# A small binder on the strand-and-helix face of a lipase-family protein

## The target and its site

The target was an esterase/lipase family protein from *Heyndrickxia ginsengihumi*, possibly a single domain of it. Enzymes of this family typically cut ester bonds.

Target sequence: MFLEEGVTIKVILIHGFNKTSKDMWTLENNLKQFGYECFSPDFELTYKEIEHSTAVLEEILEEMDTFHLKTDEKVHLIGHSTGGLVIRKLIANSKYVHKIGRLF

The site combined a strand (V75 to H80) with helix residues on either side: D23, L27, N30, L31 and F34 from one helix, and G84, L85, I87, R88 and I91 from another. Much of it was greasy, with charge at its edges.

The binder was a designed miniprotein of 68 residues. Its first strand paired with the target's strand through backbone H-bonds from A5, F7 and A9. Its second strand brought L14 and E16 to the target's I87, R88 and I91. Its helix laid V59, L60 and F63 over the target's L27, L31, F34 and I78.

Starting binder sequence: QNPIAFFVADDDGLVEYEAEADDDNRVTVRRVDDDGDRTVVFAFPTDLTDDDDIADEAVLELFRRRRQ

Modelled complex:
């Protein structure tokens, strides 16, 4: 009864090496059926250093925090394979780590 | 077969999981801690063969179990 405040939980899906955002679309569609709002960016993990993709993810979090997230709202991250390394690197260095939340 | 890694951010940080398909059409999902120790979290039957499909189904099964 007190669970629905009109806030949809937001999730970023990070694809792996030699993949694109298209490879996350099936998971995205299924998570949307669970009531999540999903974002599946493209990362250049095949030909660029992981730090490049980490910086891209940092910029996405900054934009979300500025324009899309409420003050106490958090975003959740799911990564496949190498995409998880992007998340790990981001968490170690990002000033937005406090905006990363628990999905459950 | 090689385990397929996926990662979910949690209140306690980033949690690493591995999904491993076996010869009996089962996927075992394990949590991997910082020391590399693996703990089985759950398993489920599947006839999926593609690594991305297996990883997706493992994530979805994790979500189903944690929505309890």
């Amino acid at each position: 009864m007190f669970l629905e405040e009109g806030v949809t939980i937001k999730v970023i899906l990070i694809h792996g090496f030699n993949k694109t955002s298209k490879d996350m679309w099936t998971l995205e569609n299924n998570l949307k059926q669970f009531g999540y709002e999903c974002f599946s960016p493209d990362f250049e993990l095949t030909y660029k250093e992981i730090e490049h993709s980490t910086a891209v993810l940092e910029e996405i979090l900054e934009e979300m925090d500025t324009f899309h997230l409420k003050t106490d709202e958090k975003v959740h991250l799911i990564g496949h394979s190498t995409g998880g390394l992007v998340i790990r690197k981001l968490i170690a260095n990002s000033k937005y780590v406090h905006k990363i939340g628990r999905l459950f | 077969q090689n385990p397929i890694a996926f990662f979910v951010a949690d209140d306690d940080g980033l949690v690493e999981y591995e999904a491993e398909a076996d010869d009996d059409n089962r996927v075992t999902v394990r949590r991997v801690d910082d020391d590399g120790d693996r703990t089985v979290v759950f398993a489920f039957p599947t006839d999926l063969t593609d690594d991305d499909d297996i990883a997706d189904e493992a994530v979805l099964e994790l979500f189903r179990r944690r929505r309890q």

Structures and outcomes here are both computed: a prediction model's view of the interface settled each verdict, and nothing was measured at the bench. Each mutant was compared with the reference, the best design so far, and replaced it only by ranking better.

## The helix end and the strand edge

The first mutant carried R66N, near the end of the binder's helix, where R66 had packed against the target's F104. It scored level with the reference, which stayed in place. N66 still touched F104, so the long, charged arm was probably not essential there.

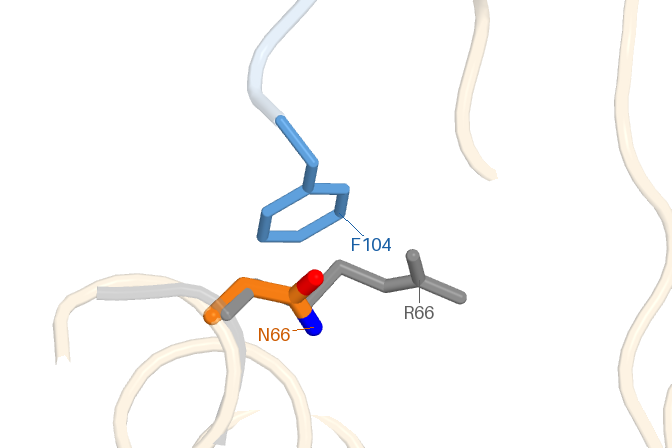
Close-up of R66N with the target's F104; the old side chain is gray, the new one orange and the target's residue blue. Only one of the repeated predictions is pictured each time, with dashes for its possible hydrogen bonds; the discussion ignores those that don't recur across predictions.

The next mutant paired two mutations on the binder's first strand, A5D and F7Y. A5 had met the target's S81 through backbone alone; F7 had paired with G79 through backbone and packed on G84. The calculation saw no real difference, and the reference was kept. Both backbone pairings survived, and Y7 packed on S81 as well as G84. Tyrosine keeps phenylalanine's aromatic ring, which may be why the change was absorbed.

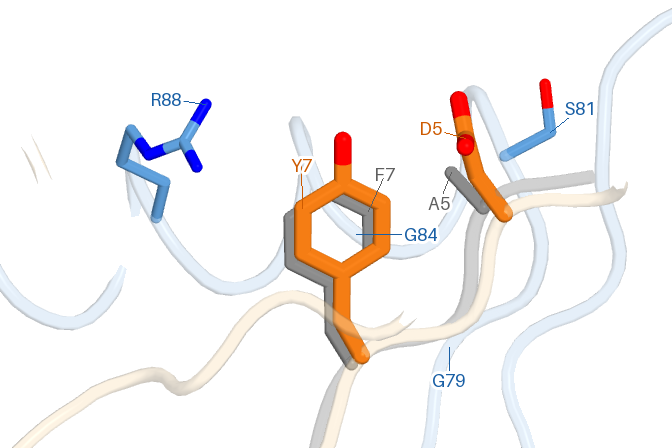
Close-up of A5D and F7Y with the target's G79, S81, G84 and R88.

D52R reversed a charge at the start of the binder's helix. D52 had formed a salt bridge with the target's K19 while sitting close to D23, a like charge. The mutant ranked on a par with the reference and was not carried forward. R52 bridged to D23 instead, so one favorable charge pair had probably been traded for another.

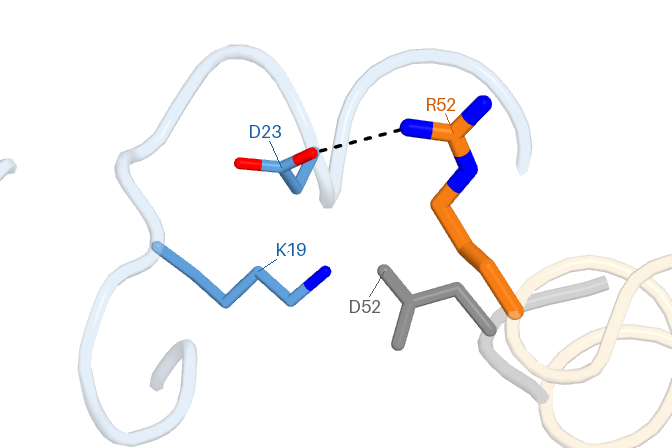
Close-up of D52R with the target's K19 and D23.

F7E returned to the first strand, replacing the ring over the target's G84 with an acid. This mutant was a poorer predicted binder, and F7 stayed. The model could not place E7 with confidence, so its contacts cannot be read. A likely reason is that a charged side chain suited this spot less well than an uncharged ring.

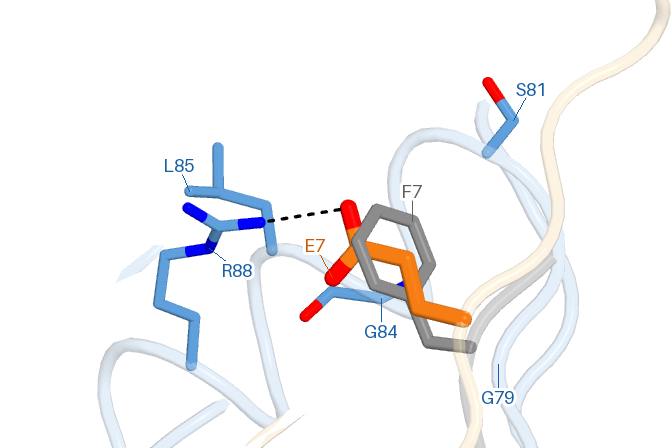
Close-up of F7E with the target's G79, S81, G84, L85 and R88.

## The helix face and the first strand

L60F enlarged a residue in the middle of the binder's helix, where L60 had packed on the target's L27, N30, L31 and F34. The result was a tie, and the reference did not change. F60 kept N30 and F34 but lost L27 and L31. One greasy side chain had replaced another, which may explain why so little moved in the ranking.

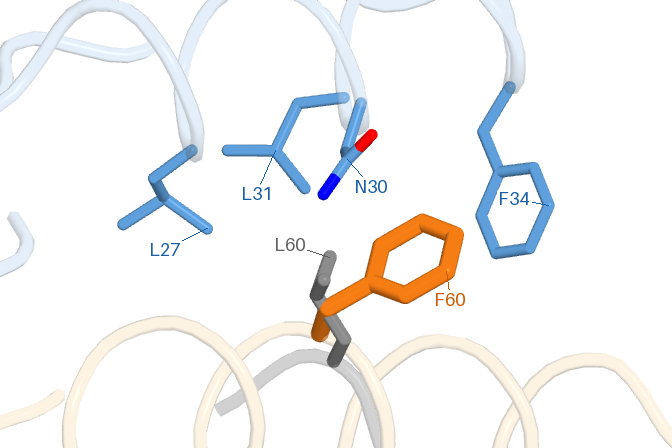
Close-up of L60F with the target's L27, N30, L31 and F34.

The following mutant combined F6L and V8L, the neighbors of F7 on the first strand. F6 had made only slight contact with the target's G79 and H80, and V8 had packed on L103. The pair ranked about even with the reference, so neither mutation was adopted. L8 turned up against I78, while the backbone H-bonds from the binder's F7 and A9 disappeared. Losing those would be expected to cost something, and the contacts do not explain why the score held.

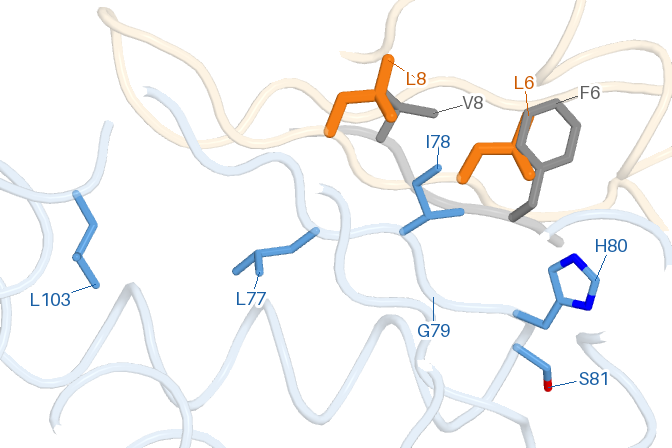
Close-up of F6L and V8L with the target's L77, I78, G79, H80, S81 and L103.

R66Q revisited the helix end, where R66 had packed on the target's F104. Again the score hardly moved, and R66 remained. Q66 only grazed F104. As with R66N, this suggests that the contact carried little weight.

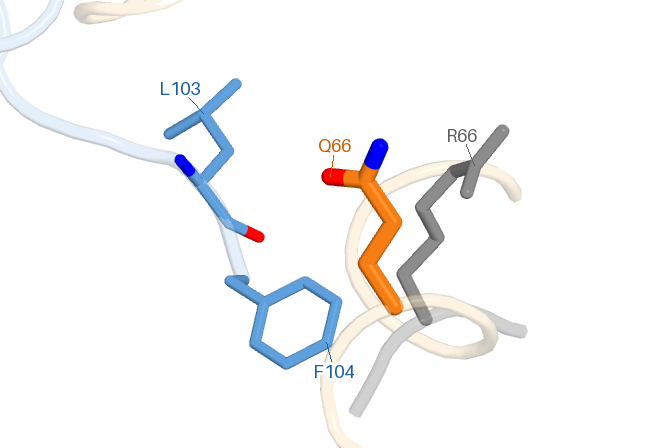
Close-up of R66Q with the target's L103 and F104.

F7L took the ring off position 7, which had paired with the target's G79 and packed on G84. The mutant neither gained nor lost ground, and F7 was retained. L7 kept the backbone pairing and reached I87 and R88 as well as G84. An uncharged, greasy side chain may be enough here, even without a ring.

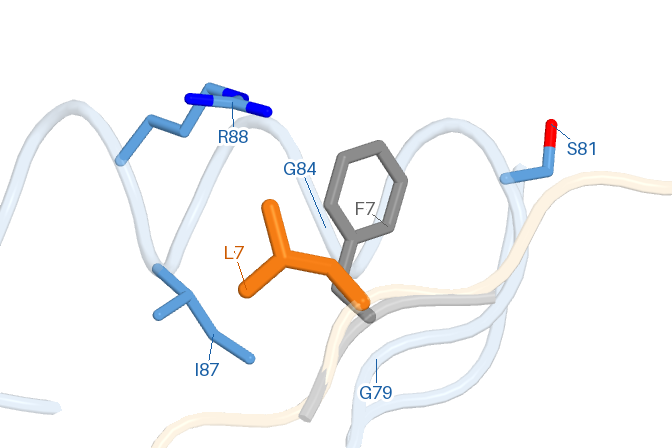
Close-up of F7L with the target's G79, S81, G84, I87 and R88.

## The far half of the helix

L60I and R66K came together. L60 had covered the target's L27, N30, L31 and F34, and R66 had packed on F104. This mutant was also indistinguishable from the reference, which stood. I60 held L27 and N30 but let go of L31 and F34, while K66 stayed on F104. Both swaps preserved the character of the side chain, greasy for greasy and positive for positive, which may account for the tie.

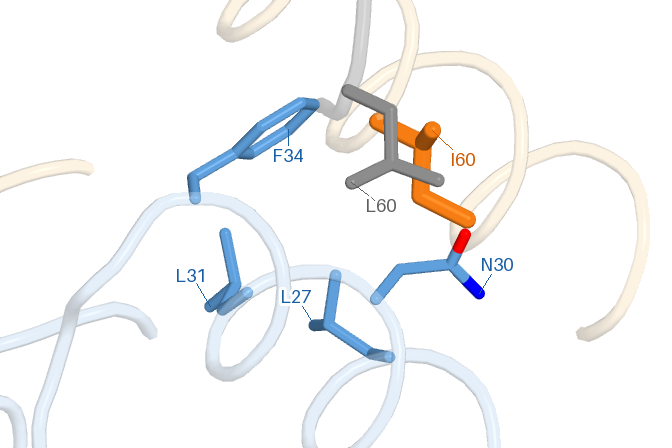
Close-up of L60I with the target's L27, N30, L31 and F34.

R67S shortened the next residue along. R67 had packed on the target's F34, and its side chain had made an H-bond to that residue's backbone. The calculation put the mutant level with the reference, and R67 was kept. S67 lost F34 and touched F104 instead. The arginine's contacts had probably contributed little in this design.

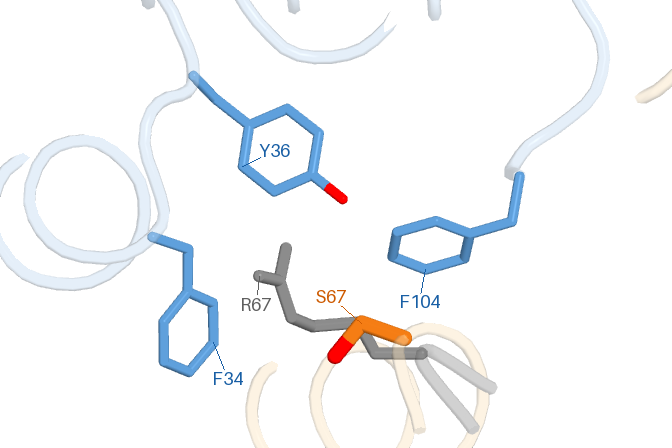
Close-up of R67S with the target's F34, Y36 and F104.

## The middle of the first strand

A9L changed a residue whose only listed contact had been backbone pairing with the target's L77. Alanine's side chain is tiny, and it had touched nothing of note. The mutant was strongly favored by the calculation and became the new reference. L9 kept the pairing and packed on L77, I87 and F104. Some contacts were lost elsewhere, among them those of the binder's F63 with L103 and F104. The likely gain was a larger greasy side chain set among greasy target residues.

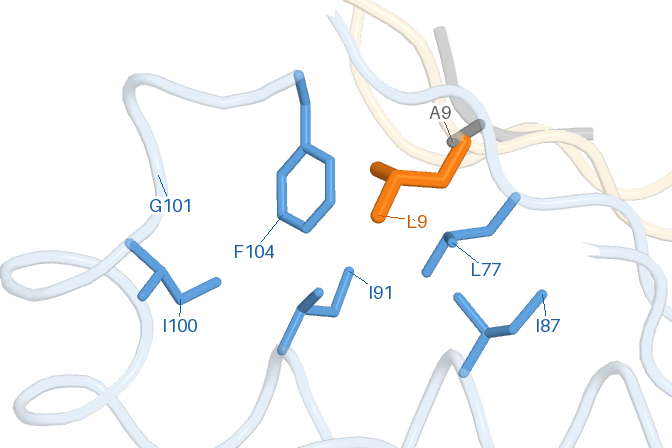
Close-up of A9L with the target's L77, I87, I91, I100, G101 and F104.

## The helix core and the second strand

With L9 in place, F63M swapped the helix's aromatic ring for a flexible chain. F63 had packed on the target's L31, F34, Y36 and I78. The mutant came out even with the reference, and F63 stayed. M63 held L31, Y36 and I78 and lost F34. Methionine is also greasy and fairly large, so it probably filled much of the same role.

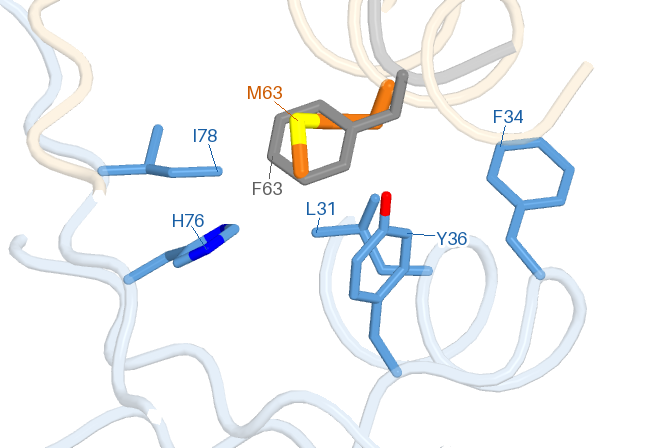
Close-up of F63M with the target's L31, F34, Y36, H76 and I78.

L14V trimmed the second strand's main greasy contact, which had packed on the target's I87, R88 and I91. It scored far below the reference and was dropped. V14 kept I87 and I91 but lost R88, and the binder's L9 lost both its backbone pairing with L77 and its packing on I87. The smaller side chain probably supported this side of the interface less well.

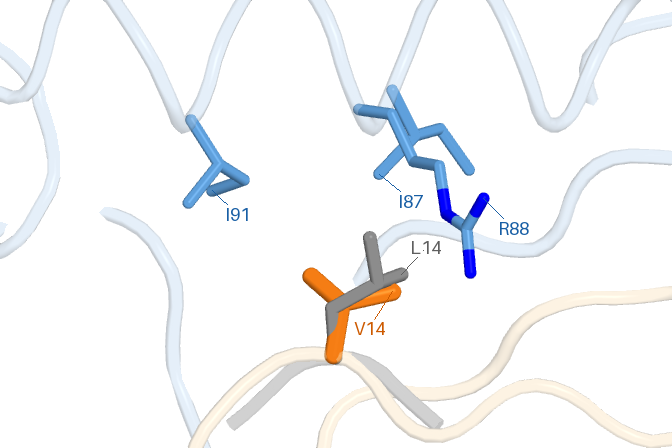
Close-up of L14V with the target's I87, R88 and I91.

R67F put an aromatic ring at the helix end, where R67 now packed on the target's F34. The mutant was strongly disfavored, and R67 remained. F67 made only faint contact with Y36 and H76, and the binder's F63 lost F34. Losing the arginine's own contact is a weak explanation, since R67S had done the same in the earlier reference without a drop. A bulky, fully greasy side chain that found no firm partner is a likelier one.

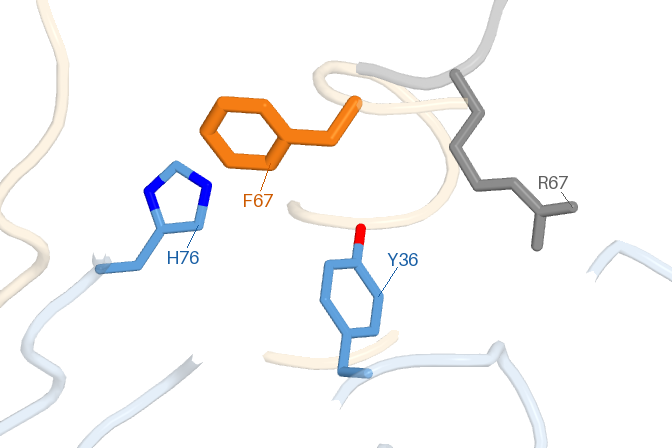
Close-up of R67F with the target's Y36 and H76, the old binder laid onto the new pose.

L14V then reappeared, joined by R64D. L14 had packed on I87, R88 and I91 of the target, and R64 on F34. The double mutant ranked far worse, and the reference survived. The binder's pose shifted: V14 kept only I91, D64 barely reached F34, and L9 lost its contacts with L77 and I87. L14V alone had already fallen just as heavily, so the smaller side chain may account for much of this; R64D's share cannot be separated.

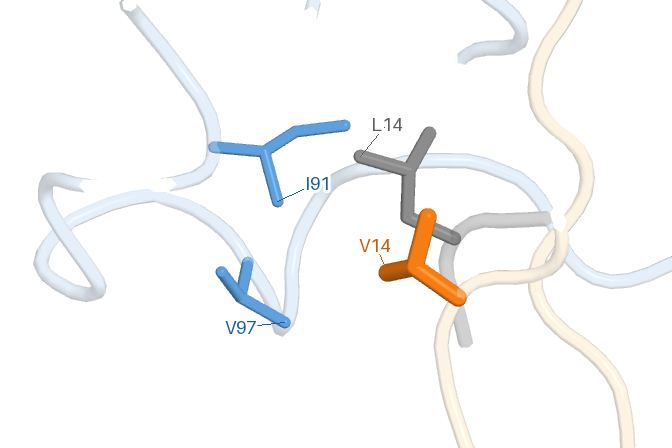
Close-up of L14V with the target's I91 and V97, the old binder laid onto the new pose.

The last mutant joined V59I and R67H on the helix. V59 had packed on the target's L27 and I78, and R67 on F34. The pair ranked better and became the reference. I59 touched the same two residues as before, while H67 kept F34 and added both packing and an H-bond to Y36. Those new contacts may have helped, but the mutations were never tested apart, so neither can claim the gain.

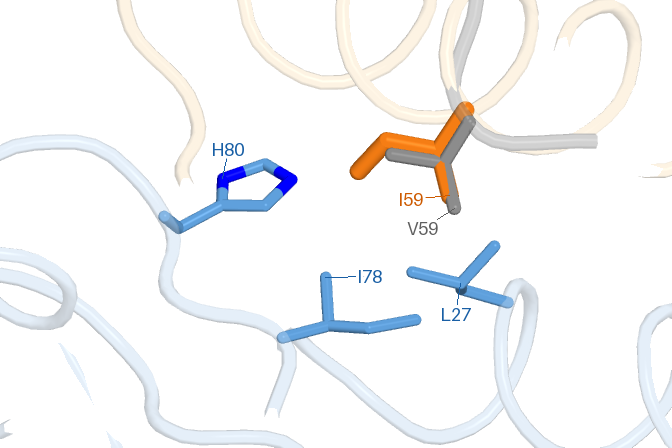
Close-up of V59I with the target's L27, I78 and H80.

That mutant, carrying A9L, V59I and R67H, was the best design overall, and it scored far above the starting binder.

Final binder sequence: QNPIAFFVLDDDGLVEYEAEADDDNRVTVRRVDDDGDRTVVFAFPTDLTDDDDIADEAILELFRRRHQ

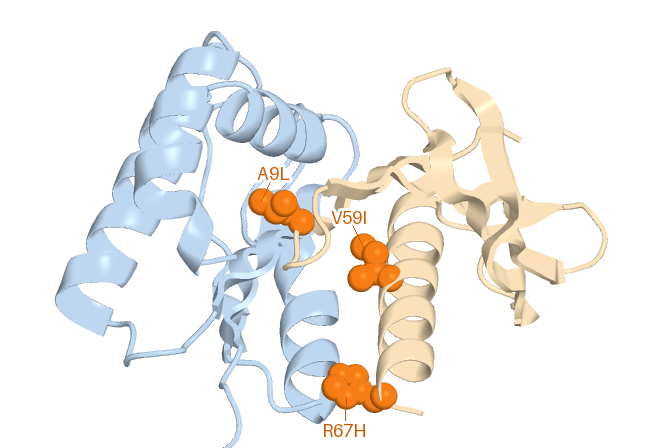
The whole final complex, with the target pale blue, the binder pale orange and the side chains that differ from the start shown as orange spheres.

## What this target wants from a binder

The predictions favor a first strand that pairs with the target's strand and also fills the space beside it. Position 9 is the clearest case: leucine far outranked alanine there. Position 7 accepted leucine, and tyrosine alongside A5D, but not glutamate, so an uncharged side chain of good size looks safest.

On the second strand, position 14 favors leucine over the smaller valine, against the target's I87, R88 and I91.

The helix needs greasy side chains at 60 and 63, though their exact shape seems flexible: phenylalanine at 60 and methionine at 63 both held level, as did isoleucine at 60 alongside R66K. Position 66 tolerated every polar swap tried. Position 67 is best kept from phenylalanine; histidine looks promising beside the target's F34 and Y36, but its benefit is tangled with V59I. At position 52, either charge can find a partner, K19 or D23.

What to avoid, by these predictions, is an acid at position 7, a trimmed side chain at 14 and a purely greasy ring at 67.